# Interface mutations in a minibinder against a TNase-like domain

A tyrosine on a target loop, flanked by an arginine and a glutamate, was the most distinctive residue of this site, and several binder side chains gathered around it. The target was a TNase-like domain-containing protein from Hyphomicrobiales, and the binder was a helical minibinder of 78 residues. All structures and effects on binding were computed with a model rather than measured.

Target sequence: MKITYFLFAAAAVAVANLCCHSSLAAEAIVGRASVVDGDTIEIRDQRIRLHGVDAPESWQLCEDGDGGSYRCGKEAAAALDRFLAASRPIRCEVVERDRYERFVARCFRADGREVNRWLVENGNAVDWKRYSGGDYANVQEIARSKAIGIWRGKFQLPCYARAEHSGREPSC

Starting binder sequence: QVSQDVFLADPESPEQRRALALIEADLASDDAPDDFRRDLERLRAAVRRGPGGDPGDVERFFDKWPRFGALLLAVAAQ

A model of the two together, with the target as the first chain:
Amino acid sequence: MKITYFLFAAAAVAVANLCCHSSLAAEAIVGRASVVDGDTIEIRDQRIRLHGVDAPESWQLCEDGDGGSYRCGKEAAAALDRFLAASRPIRCEVVERDRYERFVARCFRADGREVNRWLVENGNAVDWKRYSGGDYANVQEIARSKAIGIWRGKFQLPCYARAEHSGREPSC
Amino acid sequence: QVSQDVFLADPESPEQRRALALIEADLASDDAPDDFRRDLERLRAAVRRGPGGDPGDVERFFDKWPRFGALLLAVAAQ
Repeated sequence: MKITYFLFAAAAVAVANLCCHSSLAAEAIVGRASVVDGDTIEIRDQRIRLHGVDAPESWQLCEDGDGGSYRCGKEAAAALDRFLAASRPIRCEVVERDRYERFVARCFRADGREVNRWLVENGNAVDWKRYSGGDYANVQEIARSKAIGIWRGKFQLPCYARAEHSGREPSC
Repeated sequence: QVSQDVFLADPESPEQRRALALIEADLASDDAPDDFRRDLERLRAAVRRGPGGDPGDVERFFDKWPRFGALLLAVAAQ
């Protein structure tokens, strides 16, 4: 009901007029973002799941290029935090409220750079094809080929890491 | 078109079998939040009881989780 509070009031046009063309702005959440984990942020107390990407879990370990173990989930969250801080505010364009009532969004820095794409391009998350339809597959291949981020060594896809950890079915 | 009432009518109906299948799929998934999972387990129990289930459990679930509720109604209506 109070959706109008978060919409850009692009016009004094009555919200009740559904016959207006799609000139009304898409639902967006704008503000200073804090990081919850590698693929979840918070703006003005609203938790936002980053659409179409899957970051290593906060407890997840990966192998680096020399076979050592490192906390890749924590590294991904830290990298996201630095990226968001470099260009404020963050604008999240809501794709949907999912079946669990979560906001799912594509987010952009003030300089226009897409947060979701940056995560994958820099090896801080993988393309989650089930949800993205492959939108980030090209930048993922670039990250893989250049051994960027999690691609610098061996790692378990986050969906399999979660499934093994919880004894449940993988979400990928 | 079906309504929430179908979920407590007959646990052996095609409508309730399809609903239970969706419920089980999401309970098996690693993606569901913990509070949703707890509430979905309560809903599953009510649906399995059928006529003996508490209509309030169905109503409270649909109030809190309207999007999953819409999926349940759509699946039941197939």

In the starting complex, target Y100 was surrounded by binder D26 of helix 2, A32 and P33 of the following loop, F36 of helix 3, and W65 just before helix 5. Binder D26 also formed a salt bridge with target R99. Within the loop, binder D30 and D31 paired with target R162 and R102, respectively. Helix 5 supplied a further patch, where binder P66 and R67 lay against target E101, and binder F68 and L71 against target R99.

A script chose the mutations. Each step was made on the best design up to that point, called the current lead, and was compared with it. All mutations were in the binder.

## Helices 2 and 3 beside target R168

Step 1 combined L22S with R37D, and computed binding went down. Binder L22 had only grazed target R99, and the serine made no lasting contact. On helix 3, binder R37 had rested against target R168 despite their like charges, whereas the aspartate formed a salt bridge with it. That looked favorable locally, but the binder shifted on the target. Although binder E24 also gained a salt bridge to R168, binder D26 lost its hydrogen bond and packing with target Y100, and binder A28 lost its backbone hydrogen bond to target E169. These losses may have outweighed the new charge pairs, though neither mutation could be blamed alone.

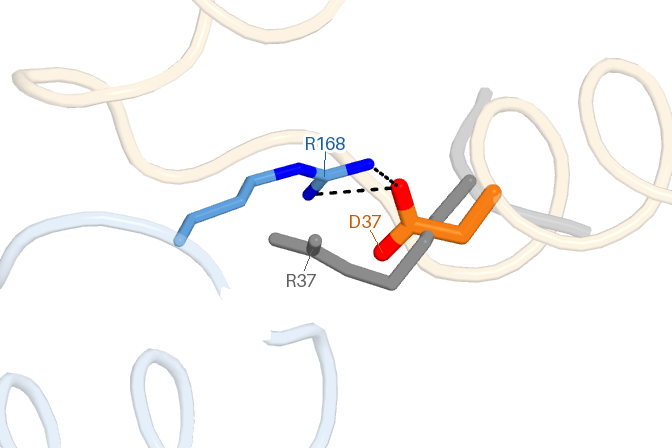
R37D beside target R168, with the old binder laid onto the new pose, the old side chain in gray, the new one in orange and the target in blue. Each close-up shows one of several predicted models, with close polar atoms joined by dashes; some don't hold up in repeat predictions, and the text doesn't count them.

In step 2, A28E was predicted to improve binding. The alanine, on helix 2, had met target E169 through a backbone hydrogen bond, while the longer glutamate lay against target R168. The adjoining loop adjusted as well. Binder S29 gained a hydrogen bond to target Y100, binder D31 gained a salt bridge to target R49, and the backbone of binder D30 exchanged its bond to target E169 for one to target R162. Binder D26 no longer packed against Y100. The benefit probably came from the added side-chain contact and the rearranged loop, since E28 itself formed no salt bridge. This variant became the current lead.

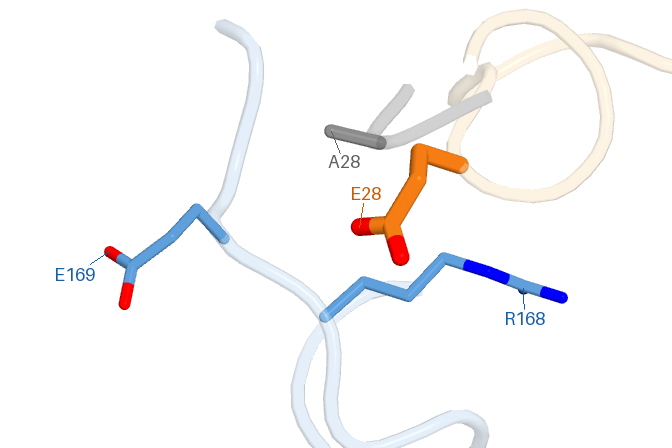
A28E with target R168 and E169.

## Helices 4 and 5

Step 3 introduced K64N and P66Y, and the design was much less likely to bind, by the model. Binder position 64 only brushed target E101, whether as lysine or asparagine. The tyrosine at 66 preserved the proline's packing against E101 and added hydrogen bonds to target R97 and E101, but binder L71 lost its contact with target R99. These contacts did not readily explain so large a drop. Proline restricts the backbone and often suits the start of a helix, so its removal may have affected how helix 5 was seated. Neither mutation was kept.

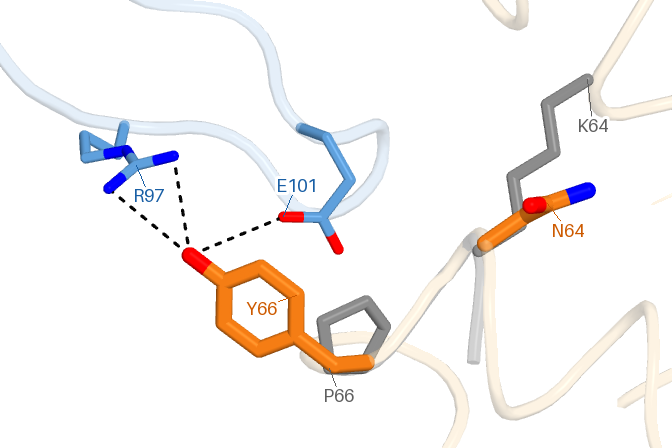
P66Y and K64N with target R97 and E101.

Step 4 placed A70E and A74E on helix 5, and computed binding went up. Neither position made a persistent contact with the target before or after, so no direct interaction accounted for the gain. Extra negative charge might have complemented the arginine-rich site at a distance, but this was only an inference, and the two effects were not separated. Both glutamates joined A28E in the current lead.

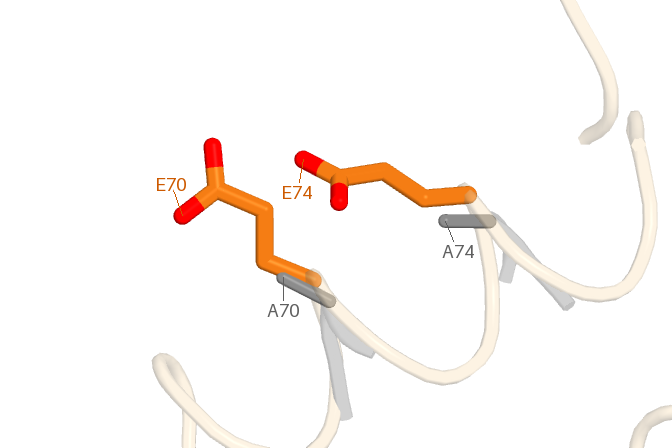
A70E and A74E, with no target residue near enough to be drawn.

## The binder surface around target Y100

The S29W and D31M mutations of step 5 were predicted to impair binding severely. Binder S29 had hydrogen-bonded to target Y100, whereas the bulky tryptophan reached target S166 and R168. The methionine at 31 gave up the aspartate's salt bridges to target R49 and R102, retained the backbone bond to R102, and settled against target R49, W128 and Y131. The binder moved, D26 lost its polar links to target R99 and Y100, and E28 came away from target R168. Disruption of these helix 2 contacts was a plausible cause, but it could not be assigned to either mutation.

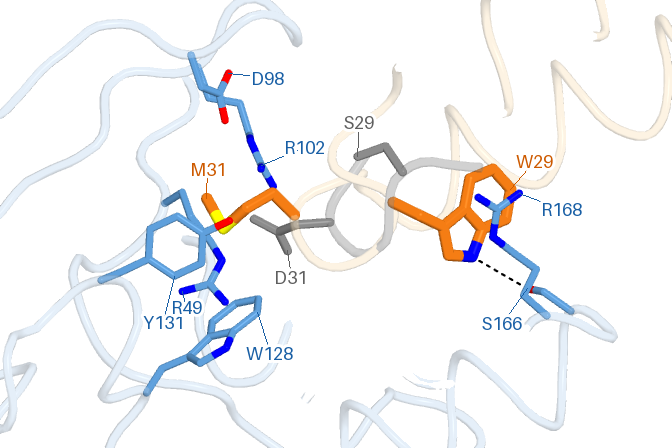
D31M and S29W among target R49, R102, W128, Y131, S166 and R168.

With S29D and F36Y in step 6, computed binding went down. Both new residues stayed on target Y100: the aspartate hydrogen-bonded to it and packed against it, and the tyrosine preserved the contact made by the phenylalanine. Elsewhere, binder D26 lost its hydrogen bond to Y100, binder E28 lost contact with target R168, and binder D31 came close to the similarly charged target D98. Even modest changes around Y100 thus appeared to unsettle neighboring interactions, and a new salt bridge between binder R67 and target E101 evidently did not compensate.

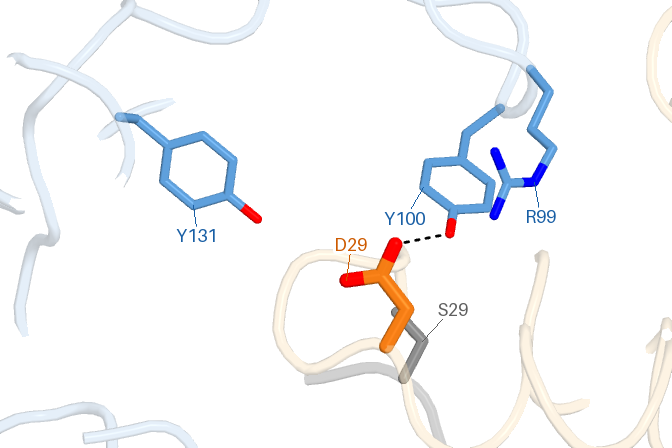
S29D with target R99, Y100 and Y131.

Step 7 paired L22F with F36E and left the design far less likely to bind, by the model. In the current lead, binder L22 lay at the fringe of target R99, and binder F36 rested on target Y100. The variant could not be placed reliably on the target, so its contacts were unknown. Replacing an aromatic neighbor of Y100 with a charged group was a reasonable suspect, although the larger residue at 22 could also have contributed.

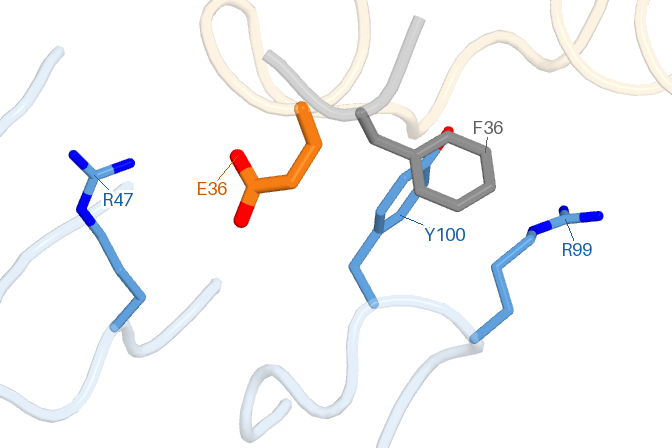
F36E with target R47, R99 and Y100.

In step 8, D35Y and R67Y sent computed binding sharply down. Binder D35 had formed a salt bridge with target R47, while binder R67 had lain along target R99 and E101 and bonded to E101 through its backbone. The model found no dependable arrangement for the new complex. Tyrosine could reproduce the charge of neither original residue, but the pair did not reveal which replacement mattered more.

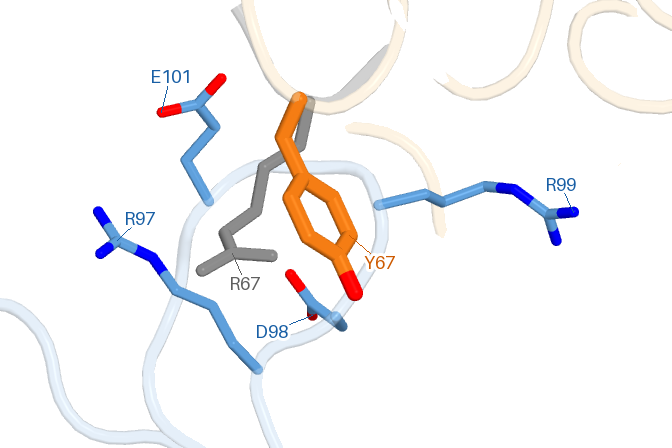
R67Y with target R97, D98, R99 and E101.

Step 9, comprising E28R and D31E, was predicted to impair binding. The arginine at 28 left target R168 for a salt bridge and a backbone hydrogen bond with target E169. The glutamate at 31, one methylene longer than aspartate, paired with target R130 in place of R49 and R102, and hydrogen-bonded to target Y131. Meanwhile, binder S29, P33 and R67 lost contacts with target Y100, R102 and R99, respectively. The new salt bridges seemed to have come at the expense of the hold on the central target loop, and the current lead was retained.

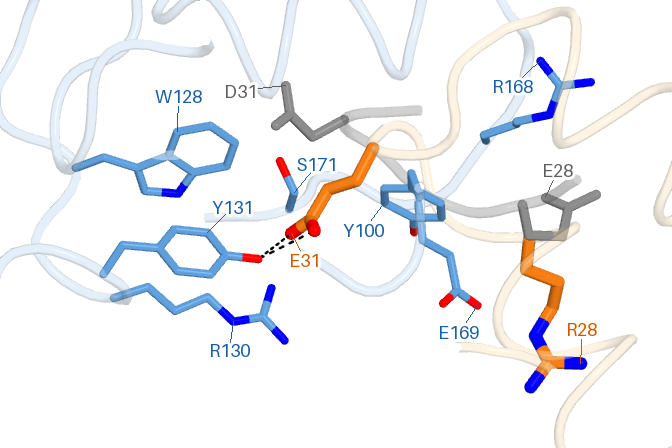
D31E and E28R with target Y100, W128, R130, Y131, R168 and E169.

## Contacts with target R47, R99 and R168

Step 10 tested R67Q alone, and the design became less likely to bind, by the model. The glutamine kept the backbone hydrogen bond and packing with target E101, and it removed a positive charge from the vicinity of target R97. However, it no longer lay against target R99. The arginine's reach, and perhaps its charge near E101, appeared to be worth more than relief of the apparent repulsion.

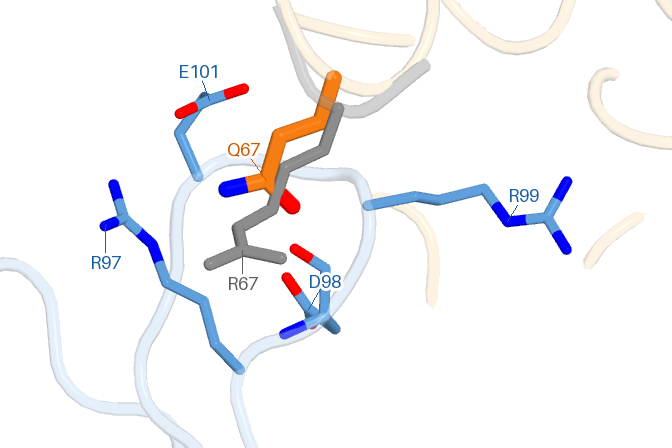
R67Q beside target R97, D98, R99 and E101.

After D35V in step 11, computed binding went down steeply. The aspartate's salt bridge to target R47 was no longer possible, and the variant had no trustworthy docked position. As a single mutation, this showed that changing position 35 was sufficient for a large predicted loss, which may also have explained step 8. The missing charge pair was the simplest interpretation, although the branched valine is also a poor fit for many helices.

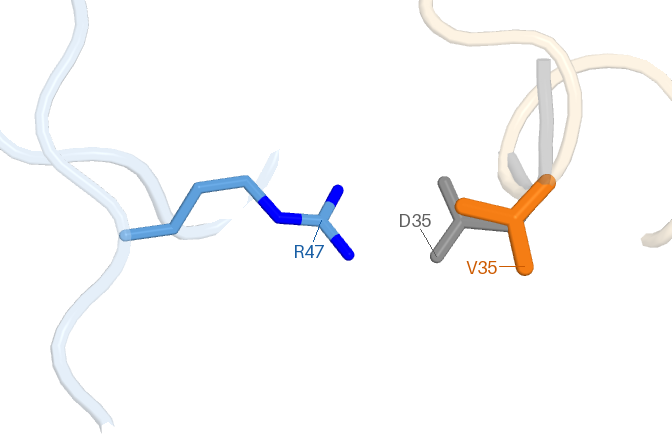
D35V near target R47, with the variant laid onto the earlier design's pose.

Step 12 made the D26E mutation, and computed binding stayed about the same. The glutamate preserved both the salt bridge to target R99 and the hydrogen bond to target Y100, and added packing against Y100. This position apparently accepted either length of acidic side chain, with no clear benefit from the extra contact. The current lead kept D26.

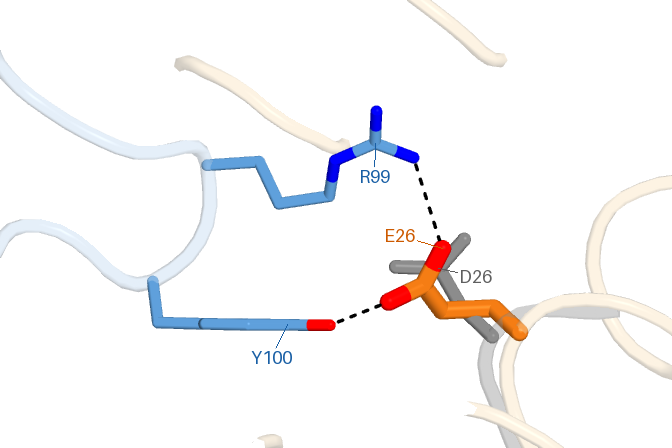
D26E with target R99 and Y100.

E28Q, in step 13, left the design about as likely to bind, by the model. Glutamine lay against target R168 just as glutamate had. Because the two are similar in size and differ in charge, the result suggested that the gain in step 2 owed more to side-chain length and packing than to electrostatic attraction. E28 remained in place.

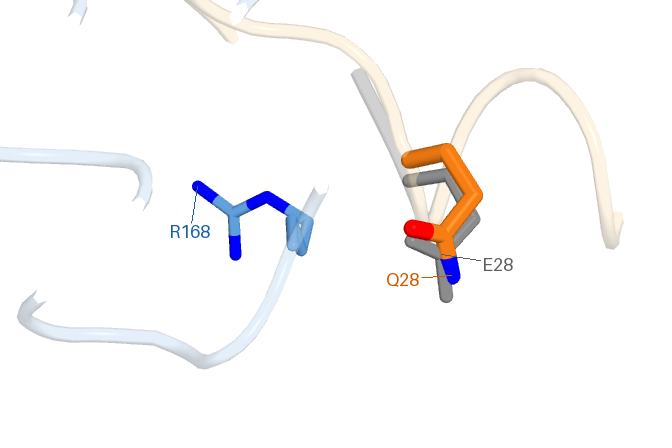
E28Q beside target R168.

Step 14 combined D26L and D35W and was predicted to impair binding greatly. The two aspartates had paired with target R99 and R47, respectively, and D26 had also hydrogen-bonded to target Y100. Neither hydrophobic replacement could form a salt bridge, and the model could not settle on a binding geometry. Every variant lacking D35 had behaved this way, so the separate cost of D26L could not be judged.

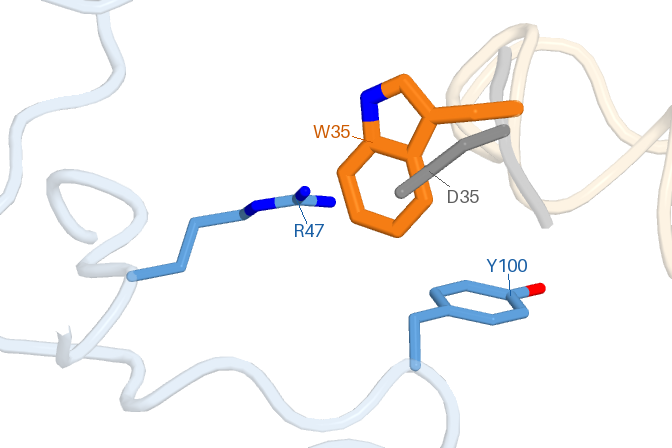
D35W near target R47 and Y100, with the variant laid onto the earlier design's pose.

When E28D and P66V were introduced in step 15, computed binding went down. The shorter acid at 28 still touched target R168 and now formed a salt bridge with it. The valine at 66 made a backbone hydrogen bond to target E101 but lacked the proline's packing there. The binder shifted, and its L71 separated from target R99, as in step 3. That recurrence suggested that P66 helped position helix 5, although neither step changed the proline alone.

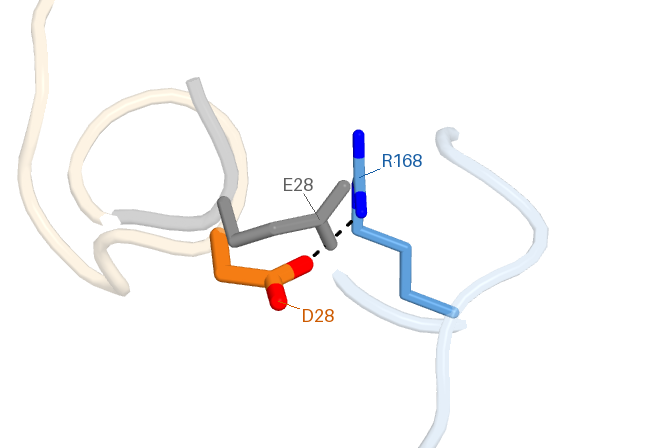
E28D beside target R168.

R67E, in step 16, made the design much less likely to bind, by the model. Like glutamine in step 10, glutamate retained the contacts with target E101 and lost the packing against target R99. The contacts therefore did not explain why this penalty was larger. A negative charge next to E101 was a plausible reason, consistent with the predicted preference for arginine over glutamine and for glutamine over glutamate.

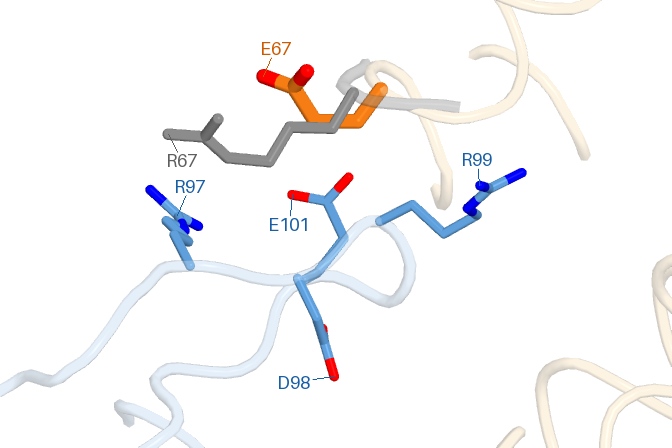
R67E with target R97, D98, R99 and E101.

## Helix 1, helix 2 and the adjoining loop

Step 17 joined Q4L to the reversion E28A and was predicted to impair binding. Binder position 4, on helix 1, had no stable target contact in either form. The alanine at 28 exchanged packing against target R168 for its original backbone bond to target E169. Binder S29 lost its hydrogen bond to target Y100, and binder D31 lost its salt bridge to target R49 and its backbone bond to target R102. This largely reversed step 2 and supported a role for the longer side chain at 28, though an effect of Q4L was not excluded.

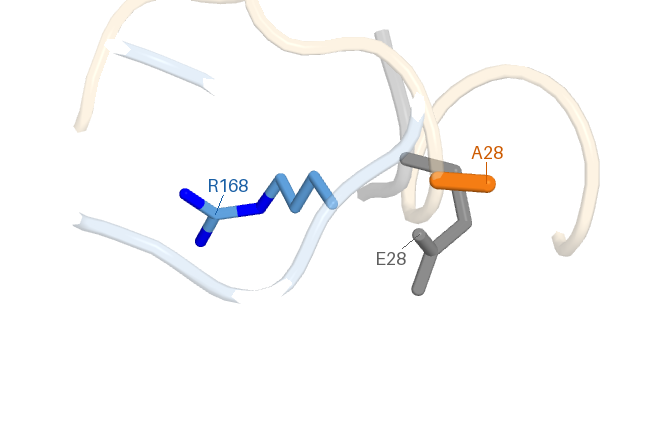
E28A beside target R168.

Step 18 introduced F7L and D31F, and computed binding went up. Neither residue at binder position 7 engaged the target consistently. At 31, phenylalanine surrendered the salt bridges to target R49 and R102 but kept the backbone bond to R102, and its ring nestled among target R49, D98, Y100, V104, W128 and Y131. Binder D26 regained packing against Y100, and binder F68 formed a backbone hydrogen bond with target R99, while binder S29 and D30 lost hydrogen bonds to target Y100 and R162, respectively.

Filling this partly aromatic pocket was the likeliest source of the gain, although F7L was not tested separately. Methionine had reached part of the same pocket in step 5, but it lacked a ring and was accompanied by S29W and a shift of the binder. F7L and D31F were both carried forward.

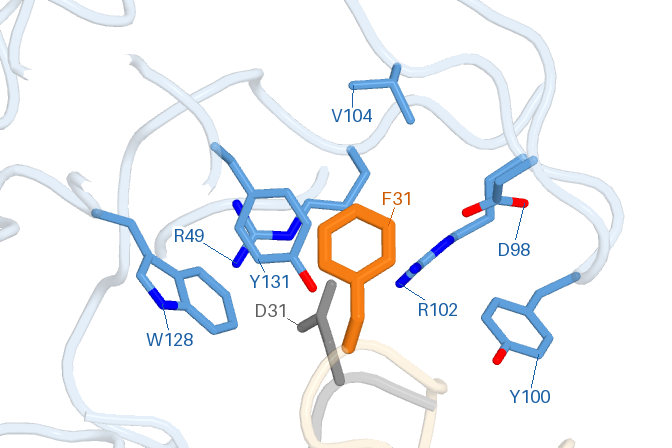
D31F among target R49, D98, Y100, R102, V104, W128 and Y131.

## The complete interface

The best design overall came from step 18 and carried F7L, A28E, D31F, A70E and A74E. By the model, it was far more likely to bind than the starting design, and its interface was predicted with confidence.

Final binder sequence: QVSQDVLLADPESPEQRRALALIEADLESDFAPDDFRRDLERLRAAVRRGPGGDPGDVERFFDKWPRFGELLLEVAAQ

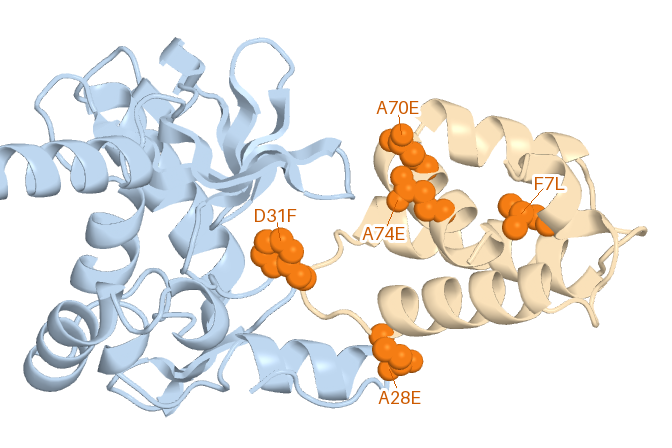
The whole final complex, with the target in pale blue, the binder in pale orange and the side chains that differ from the start as orange spheres.

The predictions favored a binder that enclosed target Y100 with nonpolar and aromatic residues, here F31, A32, P33, F36 and W65, with the ring at 31 also reaching target V104, W128 and Y131. Around this center, they favored acids facing the target's arginines. The strongest case was binder D35 opposite target R47. Either aspartate or glutamate served at binder position 26 opposite target R99, and binder D30, which was never varied, paired with target R162 and R168. At binder position 28, glutamate or glutamine provided suitable packing against R168. On helix 5, the preferred design retained P66 and R67 against target E101 and F68 and L71 against target R99, with glutamates at 70 and 74 outside the contact surface.

The predictions disfavored hydrophobic replacement of binder D35 and the exchange of binder R67 for a neutral or, especially, an acidic residue. On the weaker evidence of paired mutations, they also disfavored a charge at 36, a bulky residue at 29 and removal of P66. New salt bridges did not by themselves raise computed binding, and several accompanied a decline when existing contacts with target R99 and Y100 were lost.